Nanobody design against a DUF302 domain protein

The target was a DUF302 domain-containing protein from Actinomycetota. Its site ran from the end of one helix through a short loop into a strand, and took in the start of a neighbouring helix. The binder was a nanobody (VHH) of 115 residues.

Target sequence: MEAIEKFVDGDIATVEPRVREELVKRGFGVLTEIDVAATLKAKIGVERNPLKILGACNPGFANRALEADPTVALMMPCNVVLSQEGNQVRISAVDPTMMMDSPGMKALADEAVELLRAAVSAV

Starting nanobody: QVQLVESGGALVQPGGSLRLSCAASGFISSIAVIRWYRQAPGKEREWVAGMDVATSFPSYEDSVKGRFTISRDDARNTVYLQMNSLKPEDTAVYYCNVVTDGDYWGQGTQVTVSS

Residues are numbered sequentially along each chain, without an antibody numbering scheme. On the target, the first helix presented Pro17, Arg20, Glu21, Val24, Lys25 and Arg26, the loop Gly27 and Phe28, and the strand Gly29, Val30 and Leu31. Asn58 led into the second helix, which carried Pro59, Gly60 and Asn63. Every structure and binding effect described here was computed, not measured.

Trial 1. The binder with Ser30Asn/Arg35Leu was predicted to be a much weaker hit than the starting design. In CDR1, Ser30 had made no lasting target contact, while Arg35 had rested against the target's Val24 and hydrogen-bonded to the backbone of Lys25. The variant could not be placed reliably on the target. Leucine's side chain cannot make that bond, a plausible cause, though the replacements were not separated.

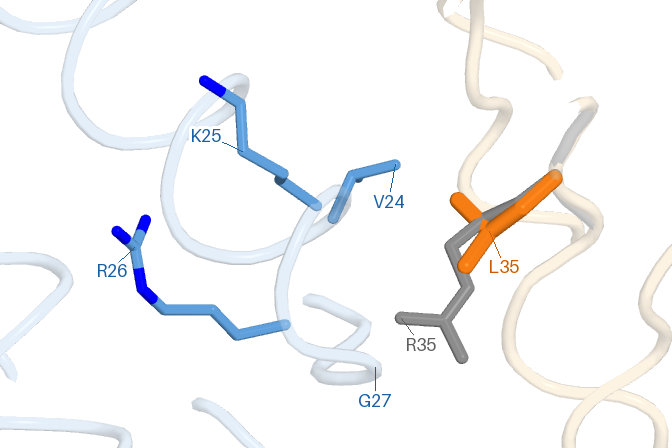
Arg35Leu laid onto the earlier pose, with the old side chain in gray, the new one in orange and target residues Val24 to Gly27 in blue. Each close-up shows one of several predicted models, with close polar atoms joined by dashes; the text follows the consensus of the predictions, so the two can differ.

Trial 2. Seemingly, the Arg35Asn variant's predicted affinity was lower than that of the best design so far. Asparagine hydrogen-bonded to the backbone of the target's Val24, in place of arginine's bond to Lys25 and its packing against Val24. Exposed carbonyls at the end of a helix suit a positive donor, and the short, neutral amide was probably a poorer partner.

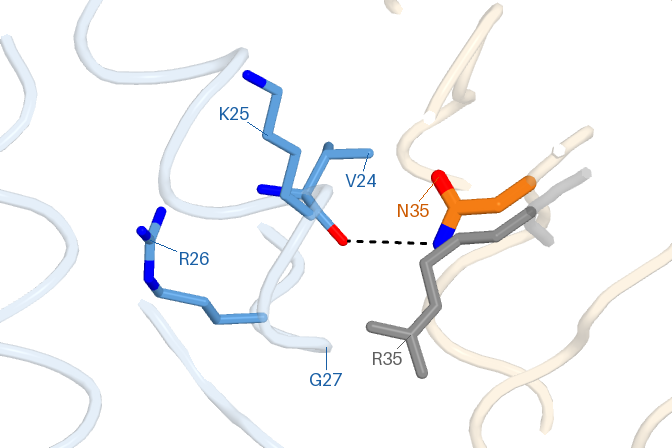
Arg35Asn with target residues Val24, Lys25, Arg26 and Gly27.

Trial 3. The replacement modelled here was Val99Ile, and it appeared to impair binding. In CDR3, valine had sat against the target's Gly27, whereas isoleucine only grazed Gly27, Asn58 and Pro59. Glycine offers bare backbone to lie on, and the extra carbon may have spoiled that close fit.

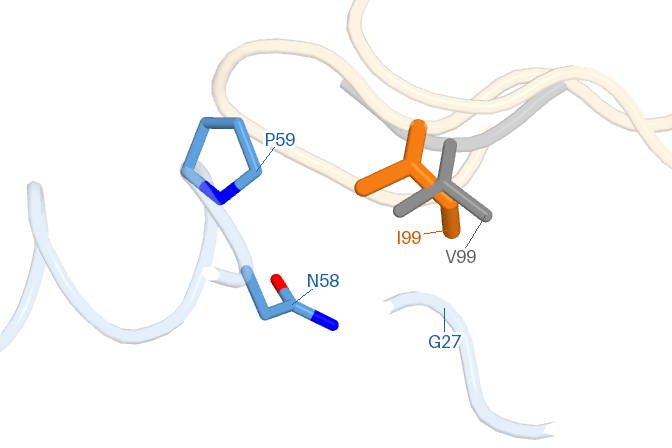
Val99Ile with target residues Gly27, Asn58 and Pro59.

Trial 4. Against the best design so far, Asp52Asn/Phe57Leu was computed to be far weaker. In CDR2, Asp52 had lain against the target's Gly29 and hydrogen-bonded to the backbone of Val30, while Phe57 had covered Pro17 and Arg20. No dependable binding pose emerged. Losing a charged hydrogen-bond acceptor, an aromatic ring or both could have been responsible.

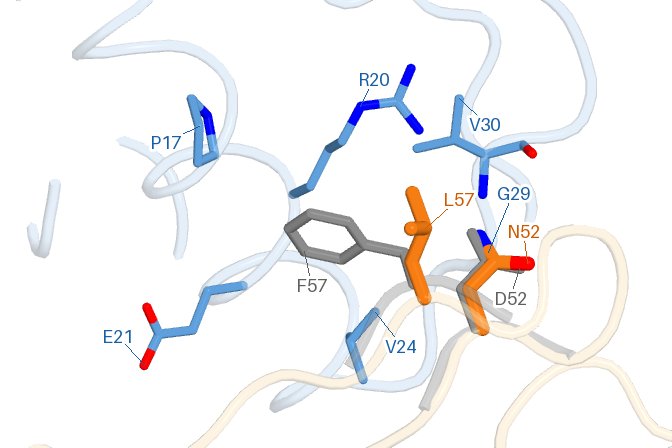
Asp52Asn/Phe57Leu with target residues Pro17, Arg20, Glu21, Val24, Gly29 and Val30.

Trial 5. For predicted binding, Val33Met/Thr55Ile was strongly detrimental. Val33 in CDR1 had nestled against the target's Val24, Gly27 and Phe28, and Thr55 in CDR2 had only brushed Arg20 and Val30. The variant's position on the target was left uncertain. Both new side chains were larger, so crowding was possible at either site.

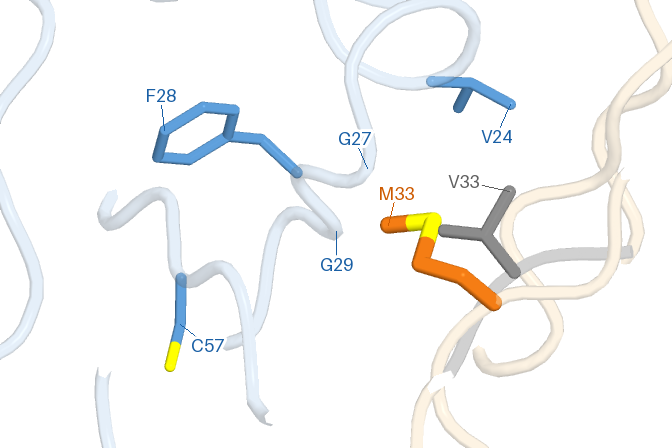
Val33Met with target residues Val24, Gly27, Phe28, Gly29 and Cys57.

Trial 6. The binder with Phe57Leu alone was a weaker predicted hit than the best design so far. Leucine kept the contact with the target's Arg20 but lost Pro17, and a new hydrogen bond from the binder's Tyr37 to the Lys25 backbone did not compensate. A flat ring probably spanned the proline and arginine better. The drop was milder than in trial 4, suggesting that Asp52Asn had added to the loss there.

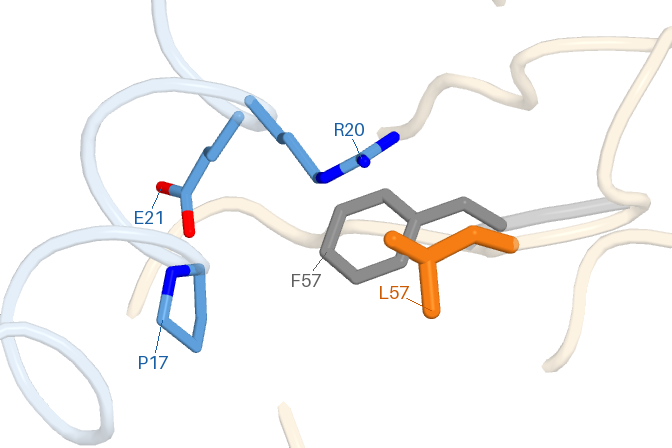
Phe57Leu with target residues Pro17, Arg20 and Glu21.

Trial 7. The Val33Ile variant's modelled affinity was higher than that of the best design so far. Isoleucine met the target's Val24, Gly27 and Phe28 just as valine had, but the surroundings shifted. The binder's Ile31 settled against Leu31 and Pro59, and its Ser59 against Val24, while Ala32 eased away from Pro59 and Trp47 from Glu21. The gain may have come from this reseating of CDR1. Val33Ile was carried forward.

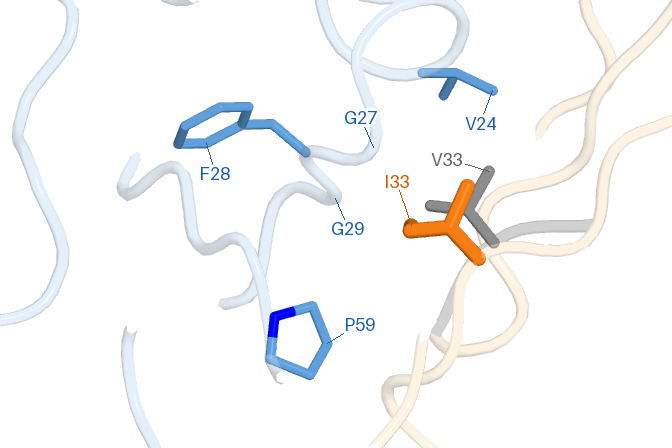
Val33Ile with target residues Val24, Gly27, Phe28, Gly29 and Pro59.

Trial 8. Modelling Arg35Glu/Phe57Tyr suggested severely impaired binding. Arg35 had bonded to the target's Lys25 backbone, and Phe57 had lain across Pro17, Arg20 and Glu21. No trustworthy complex was obtained. Glutamate cannot normally donate a hydrogen bond to a carbonyl, and its charge suits that end of a helix poorly, but tyrosine's added hydroxyl could also have contributed.

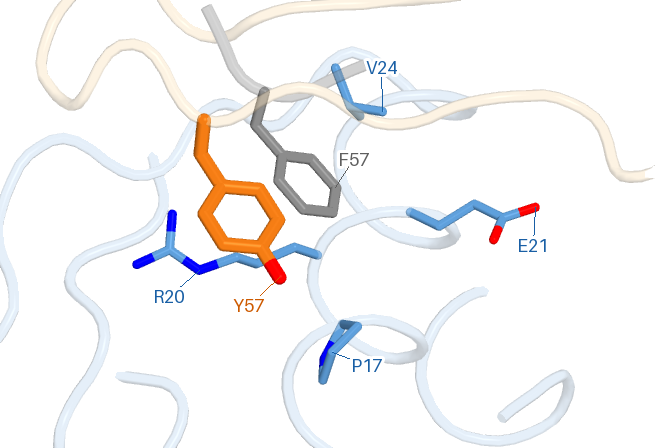
Phe57Tyr with target residues Pro17, Arg20, Glu21 and Val24.

Trial 9. Gly50Leu, set against the best design so far, was far weaker in the prediction. Gly50 in CDR2 had made only slight contact with the target's Val24, and the leucine variant found no convincing pose. The absence of a side chain here probably left room for the target helix to approach.

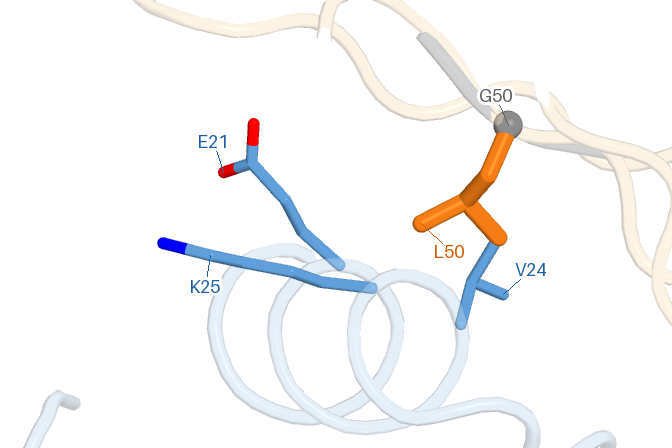
Gly50Leu laid onto the earlier pose, with target residues Glu21, Val24 and Lys25.

Trial 10. For computed binding, Ile33Leu was highly detrimental. Leucine still lay against the target's Val24, Gly27 and Phe28, but the neighbouring contacts gained in trial 7 disappeared and those lost there returned. The contacts alone did not explain so large a drop. Shape may have mattered, since valine and isoleucine branch next to the backbone and leucine branches farther out.

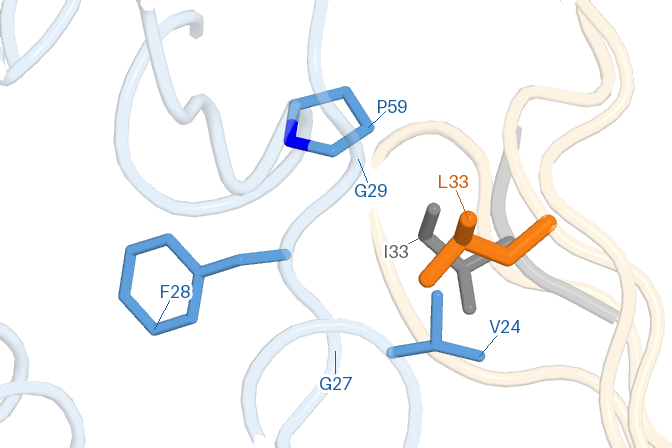
Ile33Leu with target residues Val24, Gly27, Phe28, Gly29 and Pro59.

Trial 11. The binder with Ile33Arg was expected to be a much weaker hit than the best design so far. Isoleucine had fitted the nonpolar patch at the target's Val24, Gly27 and Phe28, whereas the arginine variant could not be positioned with confidence. A long, charged side chain was probably hard to bury there.

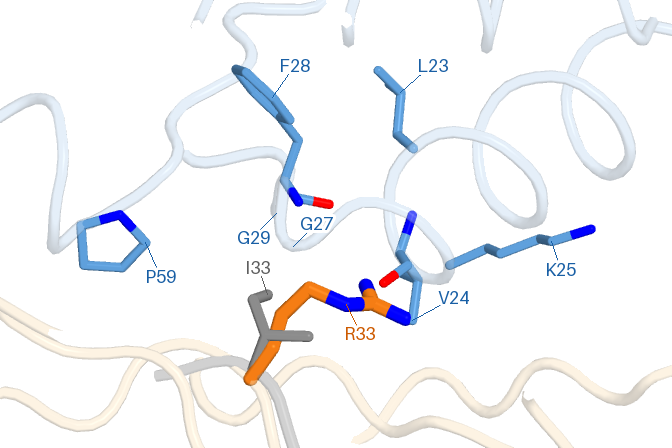
Ile33Arg laid onto the earlier pose, with target residues including Val24, Gly27, Phe28 and Pro59.

Trial 12. The Asp101Gly variant's predicted affinity seemed about the same as that of the best design so far. Asp101 in CDR3 had skimmed the target's Gly60 and Asn63, and glycine hydrogen-bonded to Asn63 through its backbone. The acidic side chain apparently contributed little, or the new bond offset its loss. The replacement was not kept.

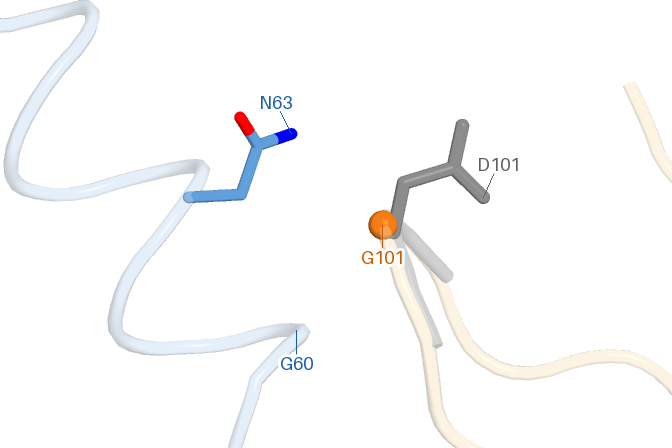
Asp101Gly with target residues Gly60 and Asn63.

Trial 13. This trial modelled Ile33Tyr, which appeared to impair binding greatly. Isoleucine's fit against the target's Val24, Gly27 and Phe28 gave way to a complex with no reliable arrangement. The rigid ring was probably too large for a spot that had suited compact aliphatic side chains.

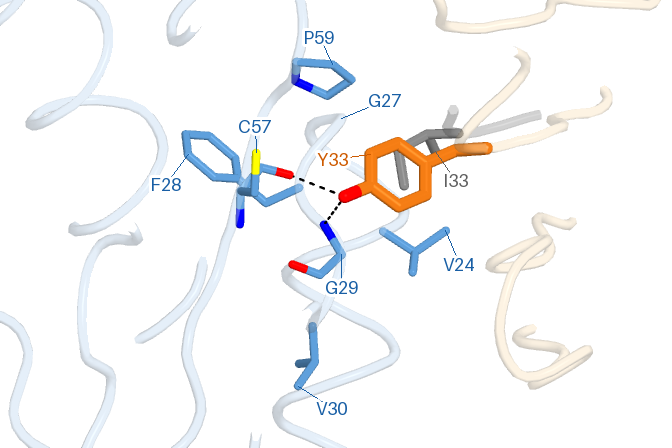
Ile33Tyr with target residues including Val24, Gly27, Phe28 and Pro59.

Trial 14. Compared with the best design so far, Ala32Ile was predicted to be much weaker. Ala32 in CDR1 had lightly touched the target's Pro59, and with isoleucine the binding pose became uncertain. The light contact evidently did not mean spare room, and the added bulk may have clashed with the target or distorted the loop.

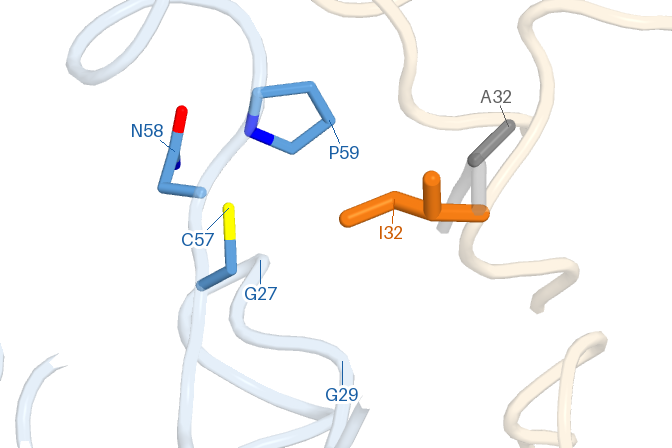
Ala32Ile with target residues Gly27, Gly29, Cys57, Asn58 and Pro59.

Trial 15. For modelled binding, Arg35Trp was very detrimental. Tryptophan traded arginine's hydrogen bond to the target's Lys25 backbone for one to Val24, and pressed against Lys25, Arg26 and Gly27. The binder's Ser59 gained a bond to the Glu21 backbone, but its Thr100 lost the backbone bond to Gly60. The ring may have levered CDR3 away, and, like asparagine, it lacked arginine's charge.

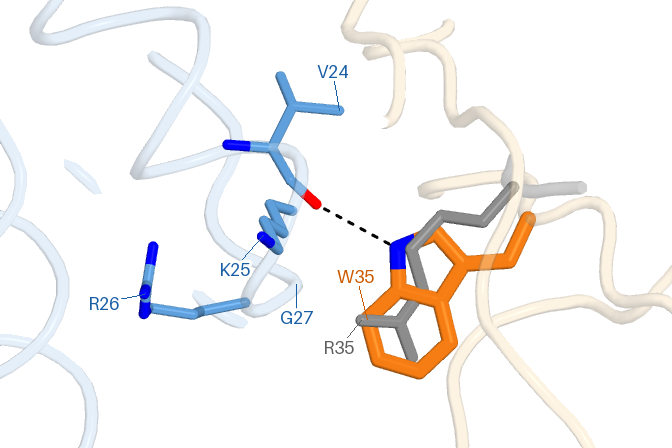
Arg35Trp with target residues Val24, Lys25, Arg26 and Gly27.

Trial 16. The binder with Thr55Ala/Thr100Asn was a stronger predicted hit than the best design so far. Ala55 brushed the target's Arg20 and Val30 as threonine had, and Asn100 preserved the backbone-to-backbone hydrogen bond with Gly60. The binder's Ser59 left Val24, and its Lys65 moved away from the like-charged Arg18. Less repulsion may have helped, but the contacts gave no clear explanation, and neither replacement could be credited alone. Both were carried forward.

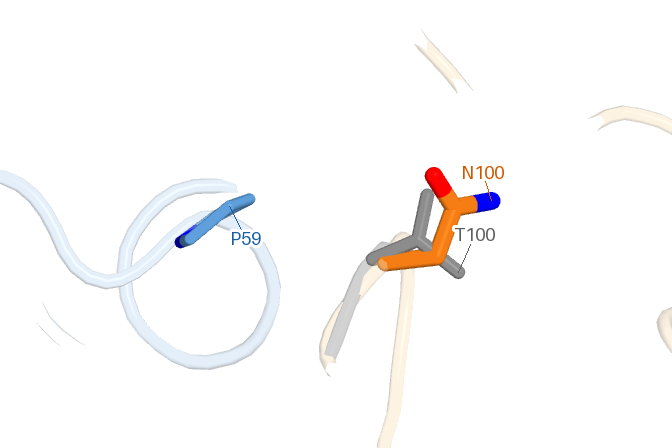
Thr100Asn with target residue Pro59.

Trial 17. The Gly50Asn/Asn100Thr variant's computed affinity was far lower than that of the best design so far. Gly50 had sat just beside the target's Val24 and Asn100 had bonded to Gly60, but the variant had no credible pose. Threonine had made the same bond in earlier designs, so crowding by Asn50 was the likelier cause, although it was not tried alone.

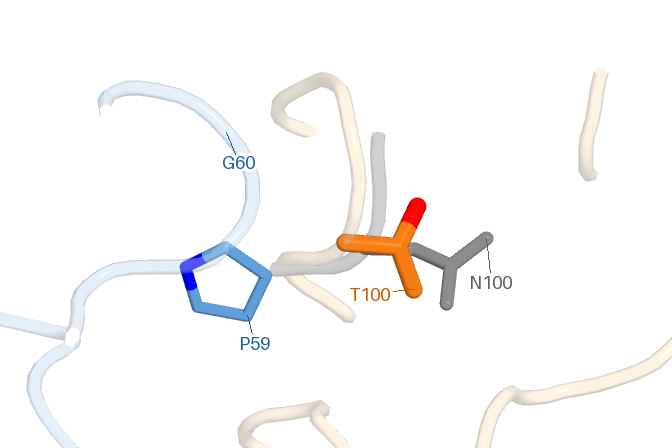
Asn100Thr laid onto the earlier pose, with target residues Pro59 and Gly60.

Trial 18. Here the model carried Ile33Val, which appeared to leave binding essentially unaffected. Valine retained the contacts with the target's Val24, Gly27 and Phe28. The advantage of isoleucine in trial 7 was not evident alongside Ala55 and Asn100, suggesting that the shared branching mattered more than the extra carbon. Ile33 was retained.

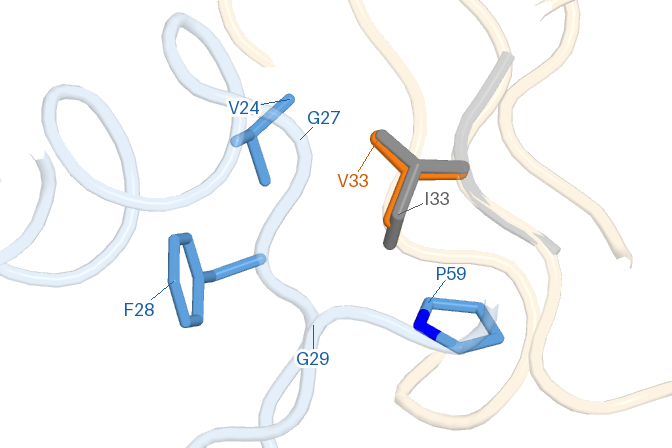
Ile33Val with target residues Val24, Gly27, Phe28, Gly29 and Pro59.

Trial 19. Gly50Ser, against the best design so far, was predicted to be weaker. Where glycine had hardly met the target's Val24, serine packed against it and hydrogen-bonded to its backbone. The binder's Asp52 also reached Val24, its Asp101 made a backbone bond to Asn63, and its Glu-facing Asp62 drew away from the like-charged Glu21. These seemingly helpful changes did not explain the loss. Even a small side chain may have disturbed the close approach that glycine allowed.

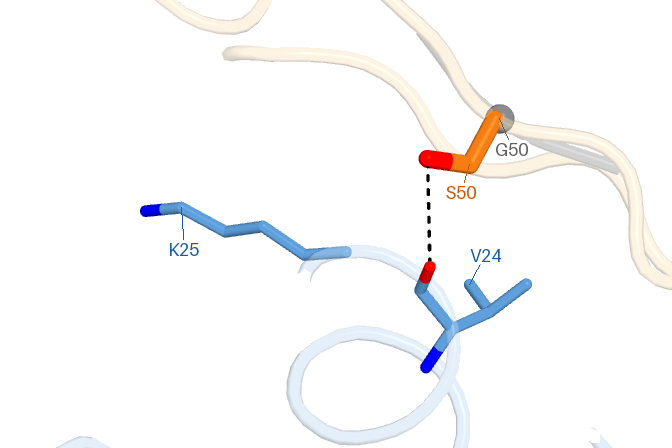
Gly50Ser with target residues Val24 and Lys25.

The best design overall came from trial 16 and carried Val33Ile/Thr55Ala/Thr100Asn. It was predicted to bind far better than the starting nanobody, with moderate confidence in the modelled interface.

Final nanobody: QVQLVESGGALVQPGGSLRLSCAASGFISSIAIIRWYRQAPGKEREWVAGMDVAASFPSYEDSVKGRFTISRDDARNTVYLQMNSLKPEDTAVYYCNVVNDGDYWGQGTQVTVSS

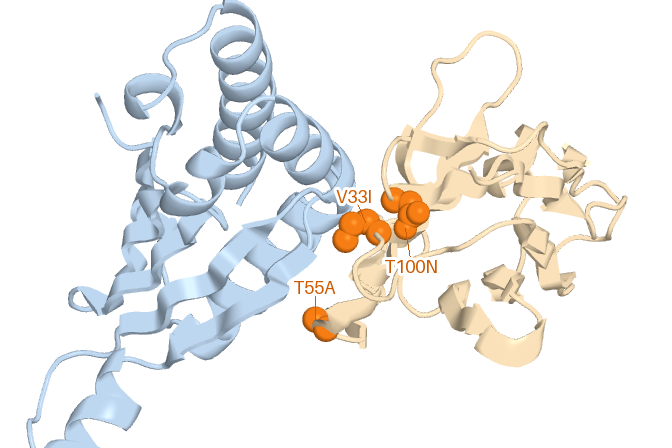
The final complex, with the target in pale blue, the binder in pale orange and the side chains that differ from the start as orange spheres.

The predictions favored a binder that fitted closely around the end of the target's first helix. Position 33 called for isoleucine or valine against Val24, Gly27 and Phe28. Position 35 did best with arginine, bonded to the Lys25 backbone, and position 57 with phenylalanine over Pro17 and Arg20. Glycine at 50, alanine at 32 and valine at 99 each did better than the larger residues tried.

In the final model, the binder's Ile31 also lay against Leu31 and Pro59, Asp52 bonded to the Val30 backbone, and Asn100 bonded backbone to backbone with Gly60. Ala55 and Asn100 were favored as a pair, while position 101 tolerated glycine. From the framework, Trp47 rested on the target's Lys25 and Lys65 formed a salt bridge with Glu21, though neither was varied.

The predictions argued against leucine, arginine or tyrosine at 33, giving up the arginine at 35 or the ring at 57, and adding bulk at 32, 50 or 99. At this site, keeping a close fit was favored over simply adding contacts.